An aspartate sits on a short helix beside a run of largely hydrophobic strands, a negative charge at the rim of a greasy surface. This is the site on our target, CRISPR-associated endoribonuclease Cas2 1 from Rhodospirillum rubrum.

Target sequence: MGTRRSNAEHAYVVAYDIADPKRWRQVFKTMKGYGQWVQLSVFQCRLDGGRRIAMASILESLIDRETDHVLMLDLGPAEDVDLAVESLGKAFETLERQAMII

The starting minibinder, 74 residues long: SERYEIAAKFFRKVYKAAGRSIEVMEYIRSIIASIAEKFPDRVVLETEGRRFTARELKEDLARFIEEAREEEAQ

Computed backbone of the complex, before any changes:
Amino acid sequence: MGTRRSNAEHAYVVAYDIADPKRWRQVFKTMKGYGQWVQLSVFQCRLDGGRRIAMASILESLIDRETDHVLMLDLGPAEDVDLAVESLGKAFETLERQAMII
Amino acid sequence: SERYEIAAKFFRKVYKAAGRSIEVMEYIRSIIASIAEKFPDRVVLETEGRRFTARELKEDLARFIEEAREEEAQ
């Protein structure tokens, strides 16, 4: 009976600056479960509100707030946004379905 | 002006986080430009108490990228 949930997904760009290489890898691994890698420390995501909150909670548990930063740009409803990345370094755009299932 | 300075502060943080990659900033600009084409008056950023429509942010990001390119060419 949960097939009619109307949680509008939003598109986001997430950029992060993590000082420690070990924490950087942990953040990167987390982001691969929530979005598609664009380049460097930048991801694009399609997330409803619950998954956005879950992602933010995990990231907050991983980072050192005195040295690390995570920035999110909320691009609005995902249906309104084209997140194609072929012009930036490609090879990763075909994973969007896999990353968004979680 | 005043709007631009606020937007630039936000984008400077994004730029630093992205390793000062102009390519990443251009990617972001292309997405914002696409939104501005369809929904120019949609608010897409709110920071420091100011709201930015897609049209406004498109203009401010384009200016930011131009300035960043000039700095990197030096």
């Amino acid at each position: 009976m949960g097939t009619r949930r109307s949680n509008a997904e939003h598109a986001y760009v997430v950029a992060y600056d993590i000082a420690d290489p070990k924490r950087w890898r942990q953040v990167f691994k987390t982001m691969k479960g929530y979005g598609q890698w664009v380049q460097l420390s930048v991801f694009q995501c399609r997330l409803d509100g619950g998954r956005r909150i879950a992602m933010a909670s995990i990231l907050e548990s991983l980072i050192d707030r005195e040295t690390d930063h995570v920035l999110m740009l909320d691009l609005g409803p995902a249906e309104d946004v084209d997140l194609a990345v072929e012009s930036l370094g490609k090879a990763f755009e075909t994973l969007e379905r896999q990353a968004m299932i979680i | 002006s005043e709007r631009y300075e606020i937007a630039a502060k936000f984008f400077r943080k994004v730029y630093k986080a992205a390793g000062r990659s102009i390519e990443v900033m251009e990617y972001i600009r292309s997405i914002i430009a696409s939104i501005a084409e369809k929904f120019p008056d949609r608010v897409v950023l709110e920071t420091e108490g100011r709201r930015f429509t897609a049209r406004e942010l498109k203009e401010d990001l384009a200016r930011f990228i131009e300035e960043a390119r000039e700095e990197e060419a030096q």

That aspartate is target D80. All structures here are computed, and every effect comes from a prediction model's assessment of the interface, not from measurement. Each design modifies the incumbent, the best binder so far.

## Design 1: position 21

The substitution is S to F at position 21, a loop serine that grazes target L40. The model suggests that this leaves affinity about where it was. The ring lies against target Q39, L40 and L95, but binder I28 and I35 lose packing, which may cancel the gain. The start remains the incumbent.

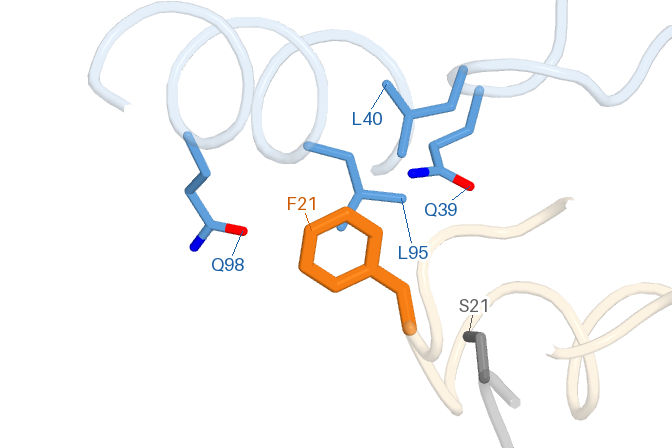
S to F at position 21 near target Q39, L40 and L95, with the old side chain gray, the new one orange and target residues blue. Here and below, any dashes link polar atoms that lie close in one sampled model; a bond that most other predictions lack is treated as absent in the text.

## Design 2: position 27

Next is Y to K at position 27, in helix 2. The tyrosine rests against target V38, V85 and L88 and hydrogen-bonds to target Q44. According to the structural model, the substitution decreases binding. No reliable pose emerges, so lost aromatic packing is only a plausible cause. The tyrosine stays.

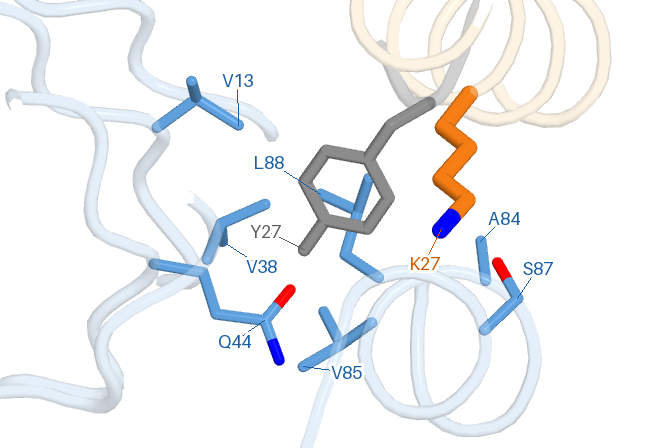
Y to K at position 27, with target V38, Q44, V85 and L88.

## Design 3: positions 23, 27 and 44

Y to K at position 27 returns with E to P at position 23 and V to I at position 44. Binder E23, in helix 2, touches target L88; binder V44, on strand 1, skims target L73, D74 and L75. Together they probably make little difference to binding, and none is kept.

Binder P23 and K27 contribute little contact, but I44 meets target D74 and L75 and forms a backbone hydrogen bond with the former. The strand may recover what the helix loses.

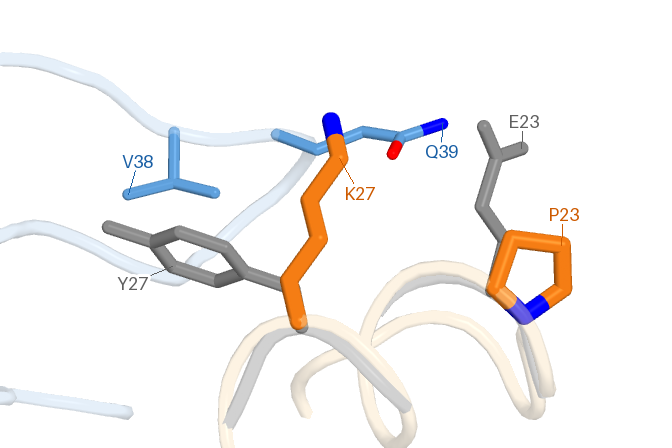
Y to K at position 27 and E to P at position 23 near target V38 and Q39, with the old binder superposed on the new pose.

## Design 4: positions 17 and 35

A to L at position 17 accompanies I to M at position 35. The alanine, in helix 1, sits against target A15 and Y16; the isoleucine, in helix 2, against target L75 and V81. The variant shows poorer predicted binding and is dropped. Its pose is uncertain; leucine may crowd a tight spot, but either change could be responsible.

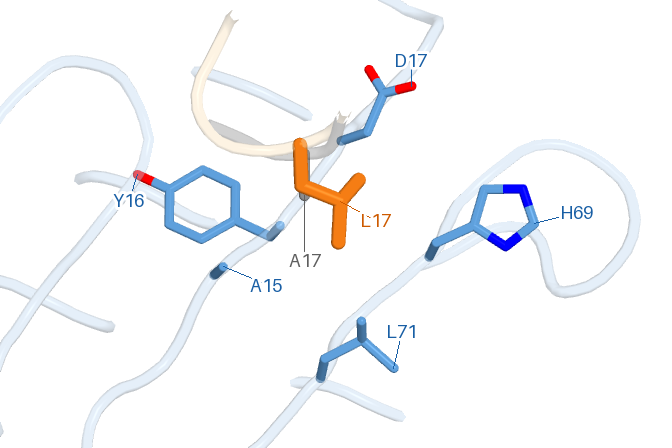
A to L at position 17, with target A15, Y16, D17, H69 and L71.

## Design 5: positions 23, 39 and 42

Here we have E to A at position 23, F to P at position 39 and R to S at position 42. The glutamate touches target L88, while both loop residues contact target D80, the arginine through a salt bridge. With these changes, the complex is expected to be far less stable. The model cannot place this binder reliably, and it is discarded. I suspect the loss of both partners of target D80.

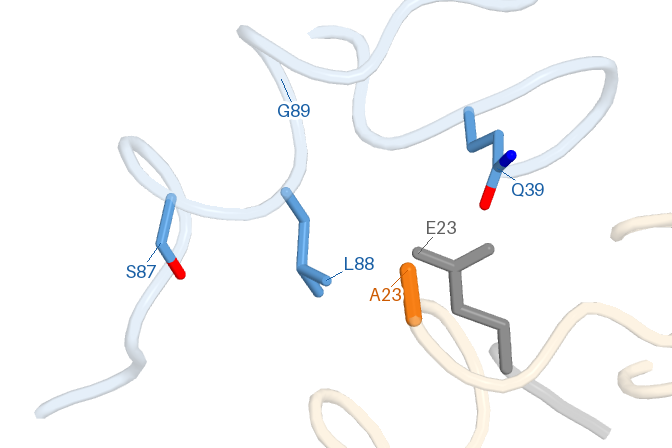
E to A at position 23, with target Q39, S87, L88 and G89.

## Design 6: positions 23 and 39

E to A at position 23 now pairs with F to Y at position 39, altering contacts with target L88 and D80 respectively. The prediction: probably a worse binder, so neither is kept.

The pose shifts. Binder Y39 leaves target D80 and only brushes target Q98, binder A23 makes glancing contacts, and binder Y27 loses target V38 and Q44. The added hydroxyl may fit poorly, though its effect is not isolated.

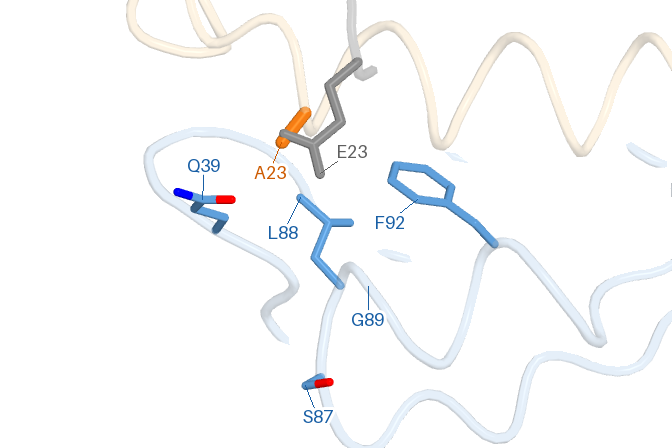
E to A at position 23, with target Q39, L88 and F92.

## Design 7: position 44

V to I at position 44 comes alone, replacing the valine that skims target L73 to L75. The model suggests affinity is higher than before. Isoleucine settles against target L75, its extra carbon probably closing a small hydrophobic gap while keeping the β-branching that suits a strand. This becomes the incumbent.

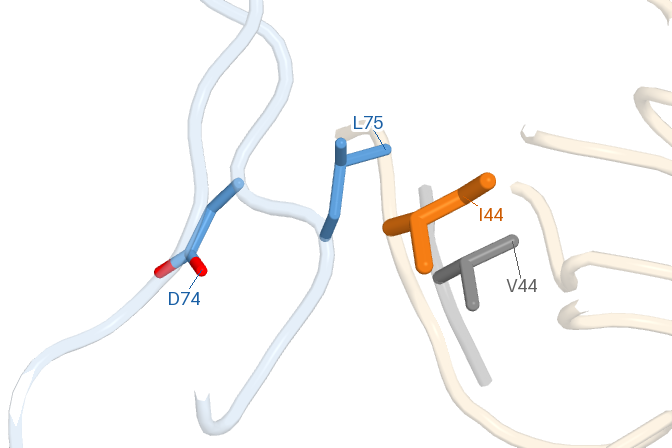
V to I at position 44, with target D74 and L75.

## Design 8: positions 23, 44 and 45

The substitutions are E to F at position 23, I to F at position 44 and L to M at position 45. The glutamate now has no steady partner, the isoleucine contacts target L75, and the leucine contacts target L73. According to the model, binding decreases, and the incumbent stands.

Binder F23 reaches target Q39 and L88, and binder F44 keeps target L75, but the methionine lets go of target L73. Binder R42 also loses packing against target D80, so a disturbed strand may outweigh the added contacts.

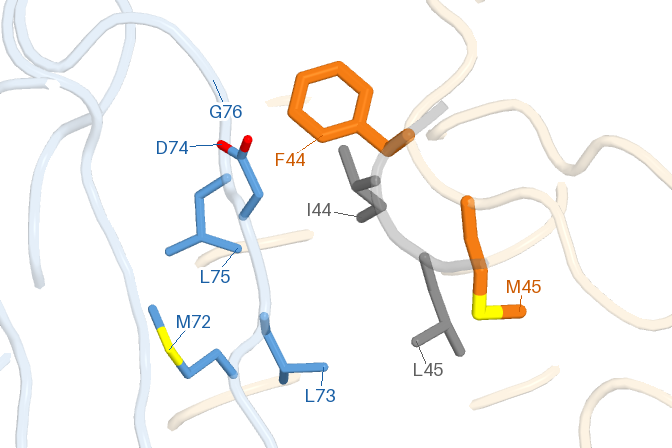
I to F at position 44 and L to M at position 45, with target L73, D74 and L75.

## Design 9: positions 27 and 31

Y to K at position 27 joins I to L at position 31. The tyrosine contacts target V38, Q44 and L88; the isoleucine, a helical turn along, contacts target L75 and L83. The pair is predicted to make little difference to binding and is not adopted.

Leucine keeps both partners, and lysine hydrogen-bonds to the backbone of target L88, perhaps compensating for the missing ring.

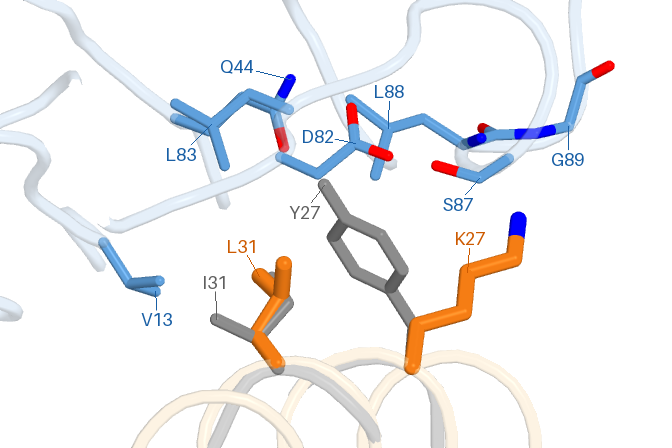
Y to K at position 27 and I to L at position 31, with target Q44, L83 and L88.

## Design 10: positions 23 and 45

E to A at position 23 replaces a side chain without steady contacts, and L to I at position 45 reshapes one lying on target L73. The variant shows poorer computed binding and is set aside. Binder I45 hardly reaches that leucine, and binder I44 slips from target L75 to L73. Branching nearer the backbone may spoil the fit.

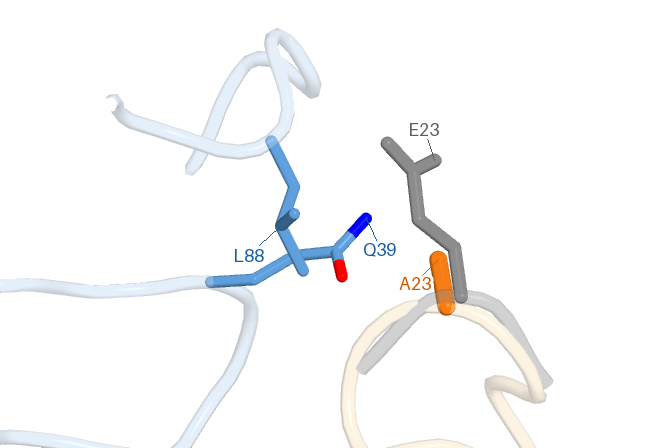
E to A at position 23, with target Q39 and L88.

## Design 11: positions 21 and 42

S to A at position 21 comes with R to S at position 42. The serine only brushes target Q39, whereas the arginine pairs with target D80, lies against target G76 and hydrogen-bonds to the backbone of target L75. Given both changes, the modelled complex is far less stable, and the incumbent holds. There is no dependable pose, but losing the arginine's network is the likelier cause.

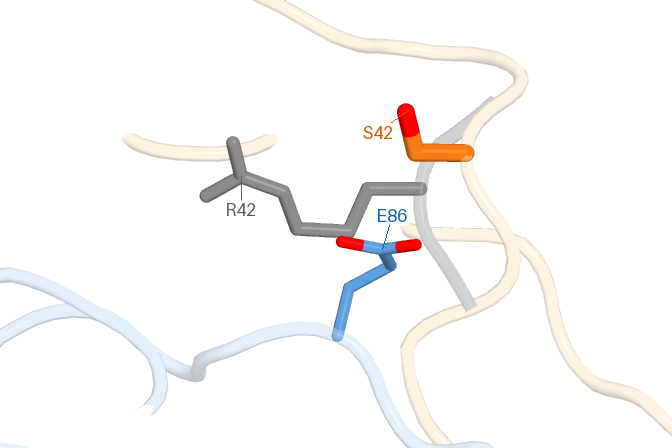
R to S at position 42 near target E86, with the old binder superposed on the new pose.

## Design 12: positions 23 and 29

E to P at position 23 and R to Y at position 29 replace helix 2 residues lacking steady target contacts. The model suggests higher affinity, and both are carried forward.

Neither new residue engages the target steadily, although binder Y27 gains packing against target Q44. The contacts explain little here; proline might help set the beginning of the helix.

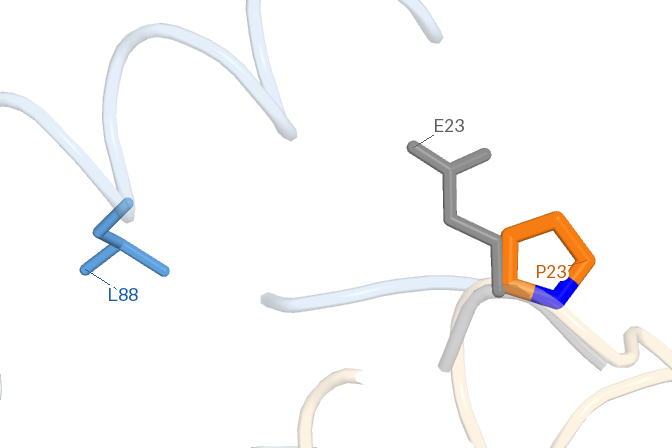
E to P at position 23, with target L88.

## Design 13: positions 19 and 42

G to F at position 19 changes a loop glycine grazing target L40, and R to K at position 42 changes the partner of target D80 and the L75 backbone. According to the model, binding decreases sharply, and both are dropped.

No trustworthy pose is available. Lysine keeps the charge but may not bridge two sites as a guanidinium can; equally, the loop may need glycine's flexibility.

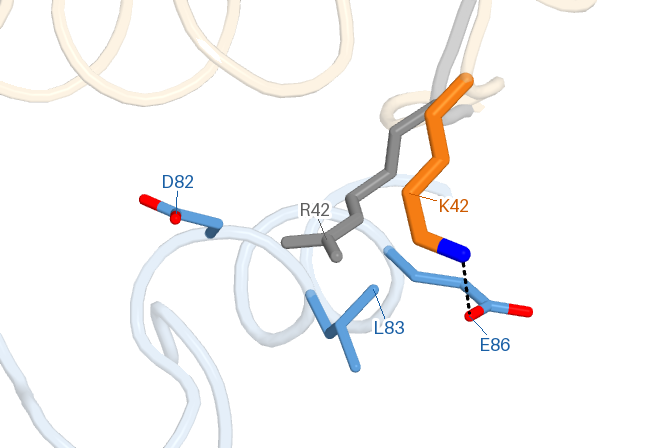
R to K at position 42 near target D82, L83 and E86, with the old binder superposed on the new pose.

## Design 14: positions 27, 31 and 51

Y to K at position 27 and I to L at position 31 return, with R to K at position 51. The tyrosine contacts target V38, Q44 and L88, the isoleucine target L75 and L83, and the strand 2 arginine nothing steadily. The combination is predicted to improve binding and becomes the incumbent.

Binder K27 lies along target V38 and hydrogen-bonds to the backbone of target L83, while binder L31 retains both partners. This pair was neutral in design 9, so the difference may come from binder K51 or the inherited P23 and Y29.

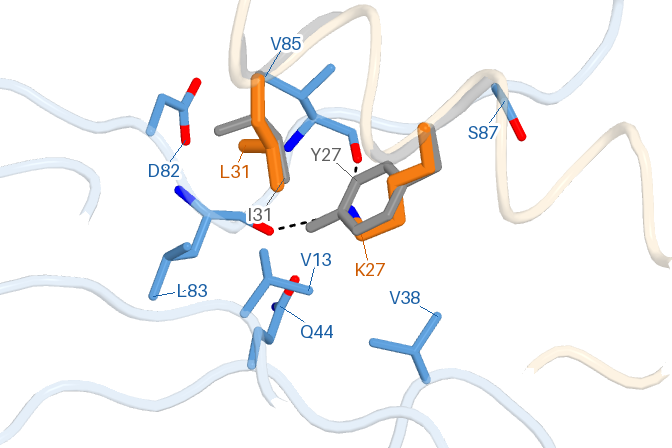
Y to K at position 27 and I to L at position 31 near target V38, Q44 and L83, with the old binder superposed on the new pose.

## Design 15: positions 32 and 35

I to V at position 32 and I to V at position 35 trim two helix 2 side chains, the first touching target L73, the second target D80 and V81. The variant shows slightly better predicted binding and is kept. Both valines touch the target only lightly, so the contacts do not explain the small gain.

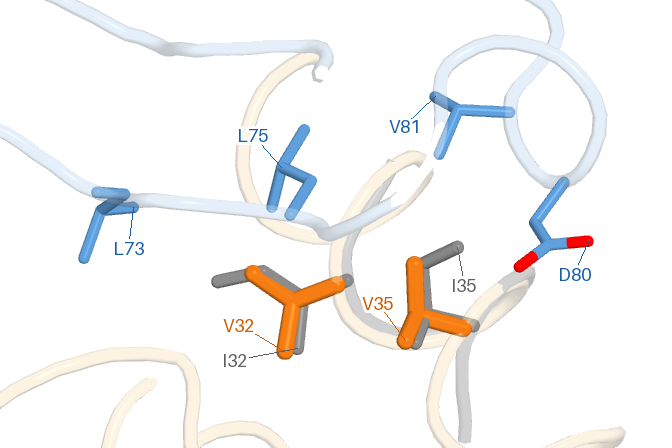
I to V at positions 32 and 35, with target L73, L75, D80 and V81.

## Design 16: positions 19, 27 and 44

This combines G to Y at position 19, K to R at position 27 and I to A at position 44. The glycine grazes target L40, the lysine now hydrogen-bonds to target Q44 and the L83 and V85 backbone, and the isoleucine holds target D74 and L75. With all three, the complex is expected to be much less stable, so none survives.

The pose is unresolved. Alanine probably reopens the gap beside target L75, though either larger residue could also interfere.

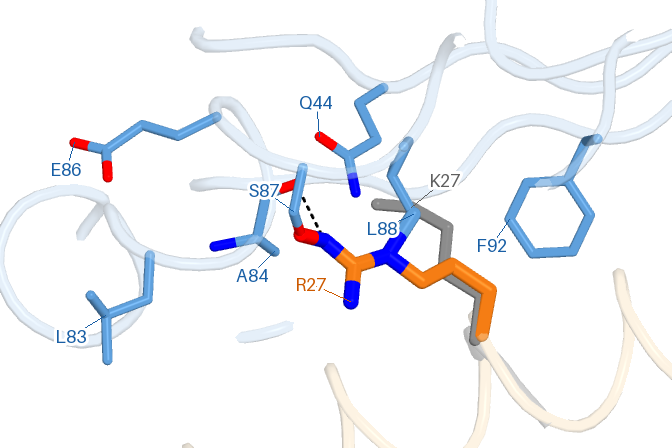
K to R at position 27, with target Q44, L83 and E86.

## Design 17: positions 13, 20 and 60

The substitutions are K to R at position 13, R to G at position 20 and D to P at position 60. The helix 1 lysine touches target L71; the loop arginine and helix 3 aspartate have no steady target partners. The model suggests affinity rises, and all three enter the incumbent.

Binder R13 keeps target L71 and adds packing and a hydrogen bond with target H69. Arginine's reach is an attractive explanation, but the other two changes could act through the fold.

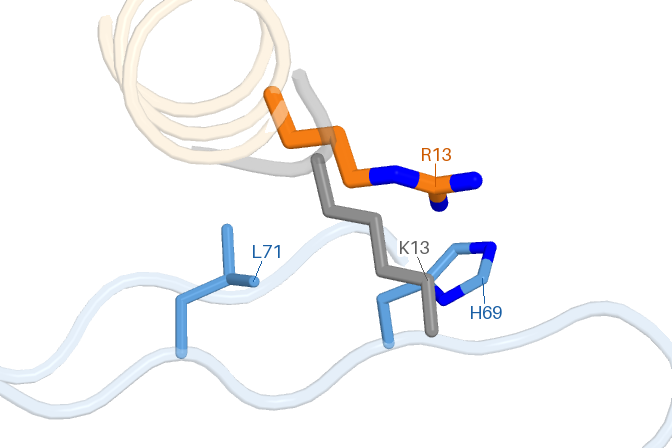
K to R at position 13, with target H69 and L71.

## Design 18: position 17

A to Y at position 17 enlarges an alanine that nestles against target A15 and Y16 and shares a backbone hydrogen bond with target S41. According to the model, this decreases binding, so alanine stays.

The ring additionally reaches target D17, H69 and L71, but the backbone bond disappears and binder R13 loses target H69. The extra bulk seems to displace better interactions.

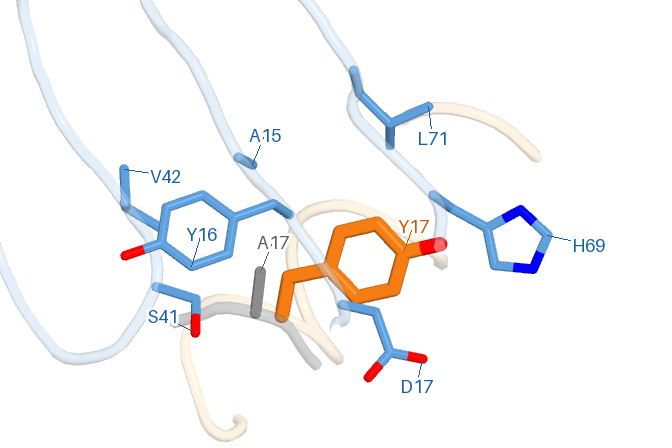
A to Y at position 17, with target A15, Y16, S41, H69 and L71.

## The resulting binder

The best overall is design 17, predicted to bind far better than the start, with a confidently modelled interface.

Its sequence: SERYEIAAKFFRRVYKAAGGSIPVMEKIYSLVASVAEKFPDRVILETEGRKFTARELKEPLARFIEEAREEEAQ

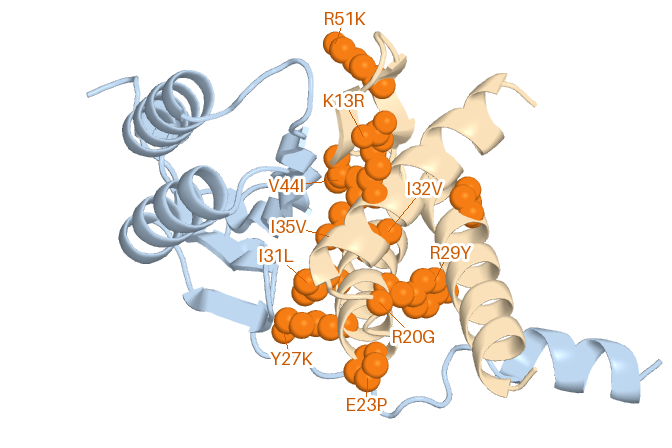
The final complex, with the target pale blue, the binder pale orange and side chains that differ from the start as orange spheres.

The predictions favor hydrophobic side chains fitted closely to target L71, L73 and L75, supplied by binder F10, V14, L31, V35, I44 and L45. Isoleucine at position 44 is the only gain isolated by a single substitution. Binder Y29, among others, also covers target F92 in the final model.

Around that core, they favor well-placed positive charges: binder R42 at target D80, binder R13 at target H69, and binder K16 at target D17. Binder K27 reaches target Q44 and nearby backbone, but it depends on context, having fared worse when introduced alone.

They also favor keeping binder position 17 small, and argue against replacing R42, F39 or L45 or putting an aromatic ring at position 19, although those warnings all come from combined substitutions.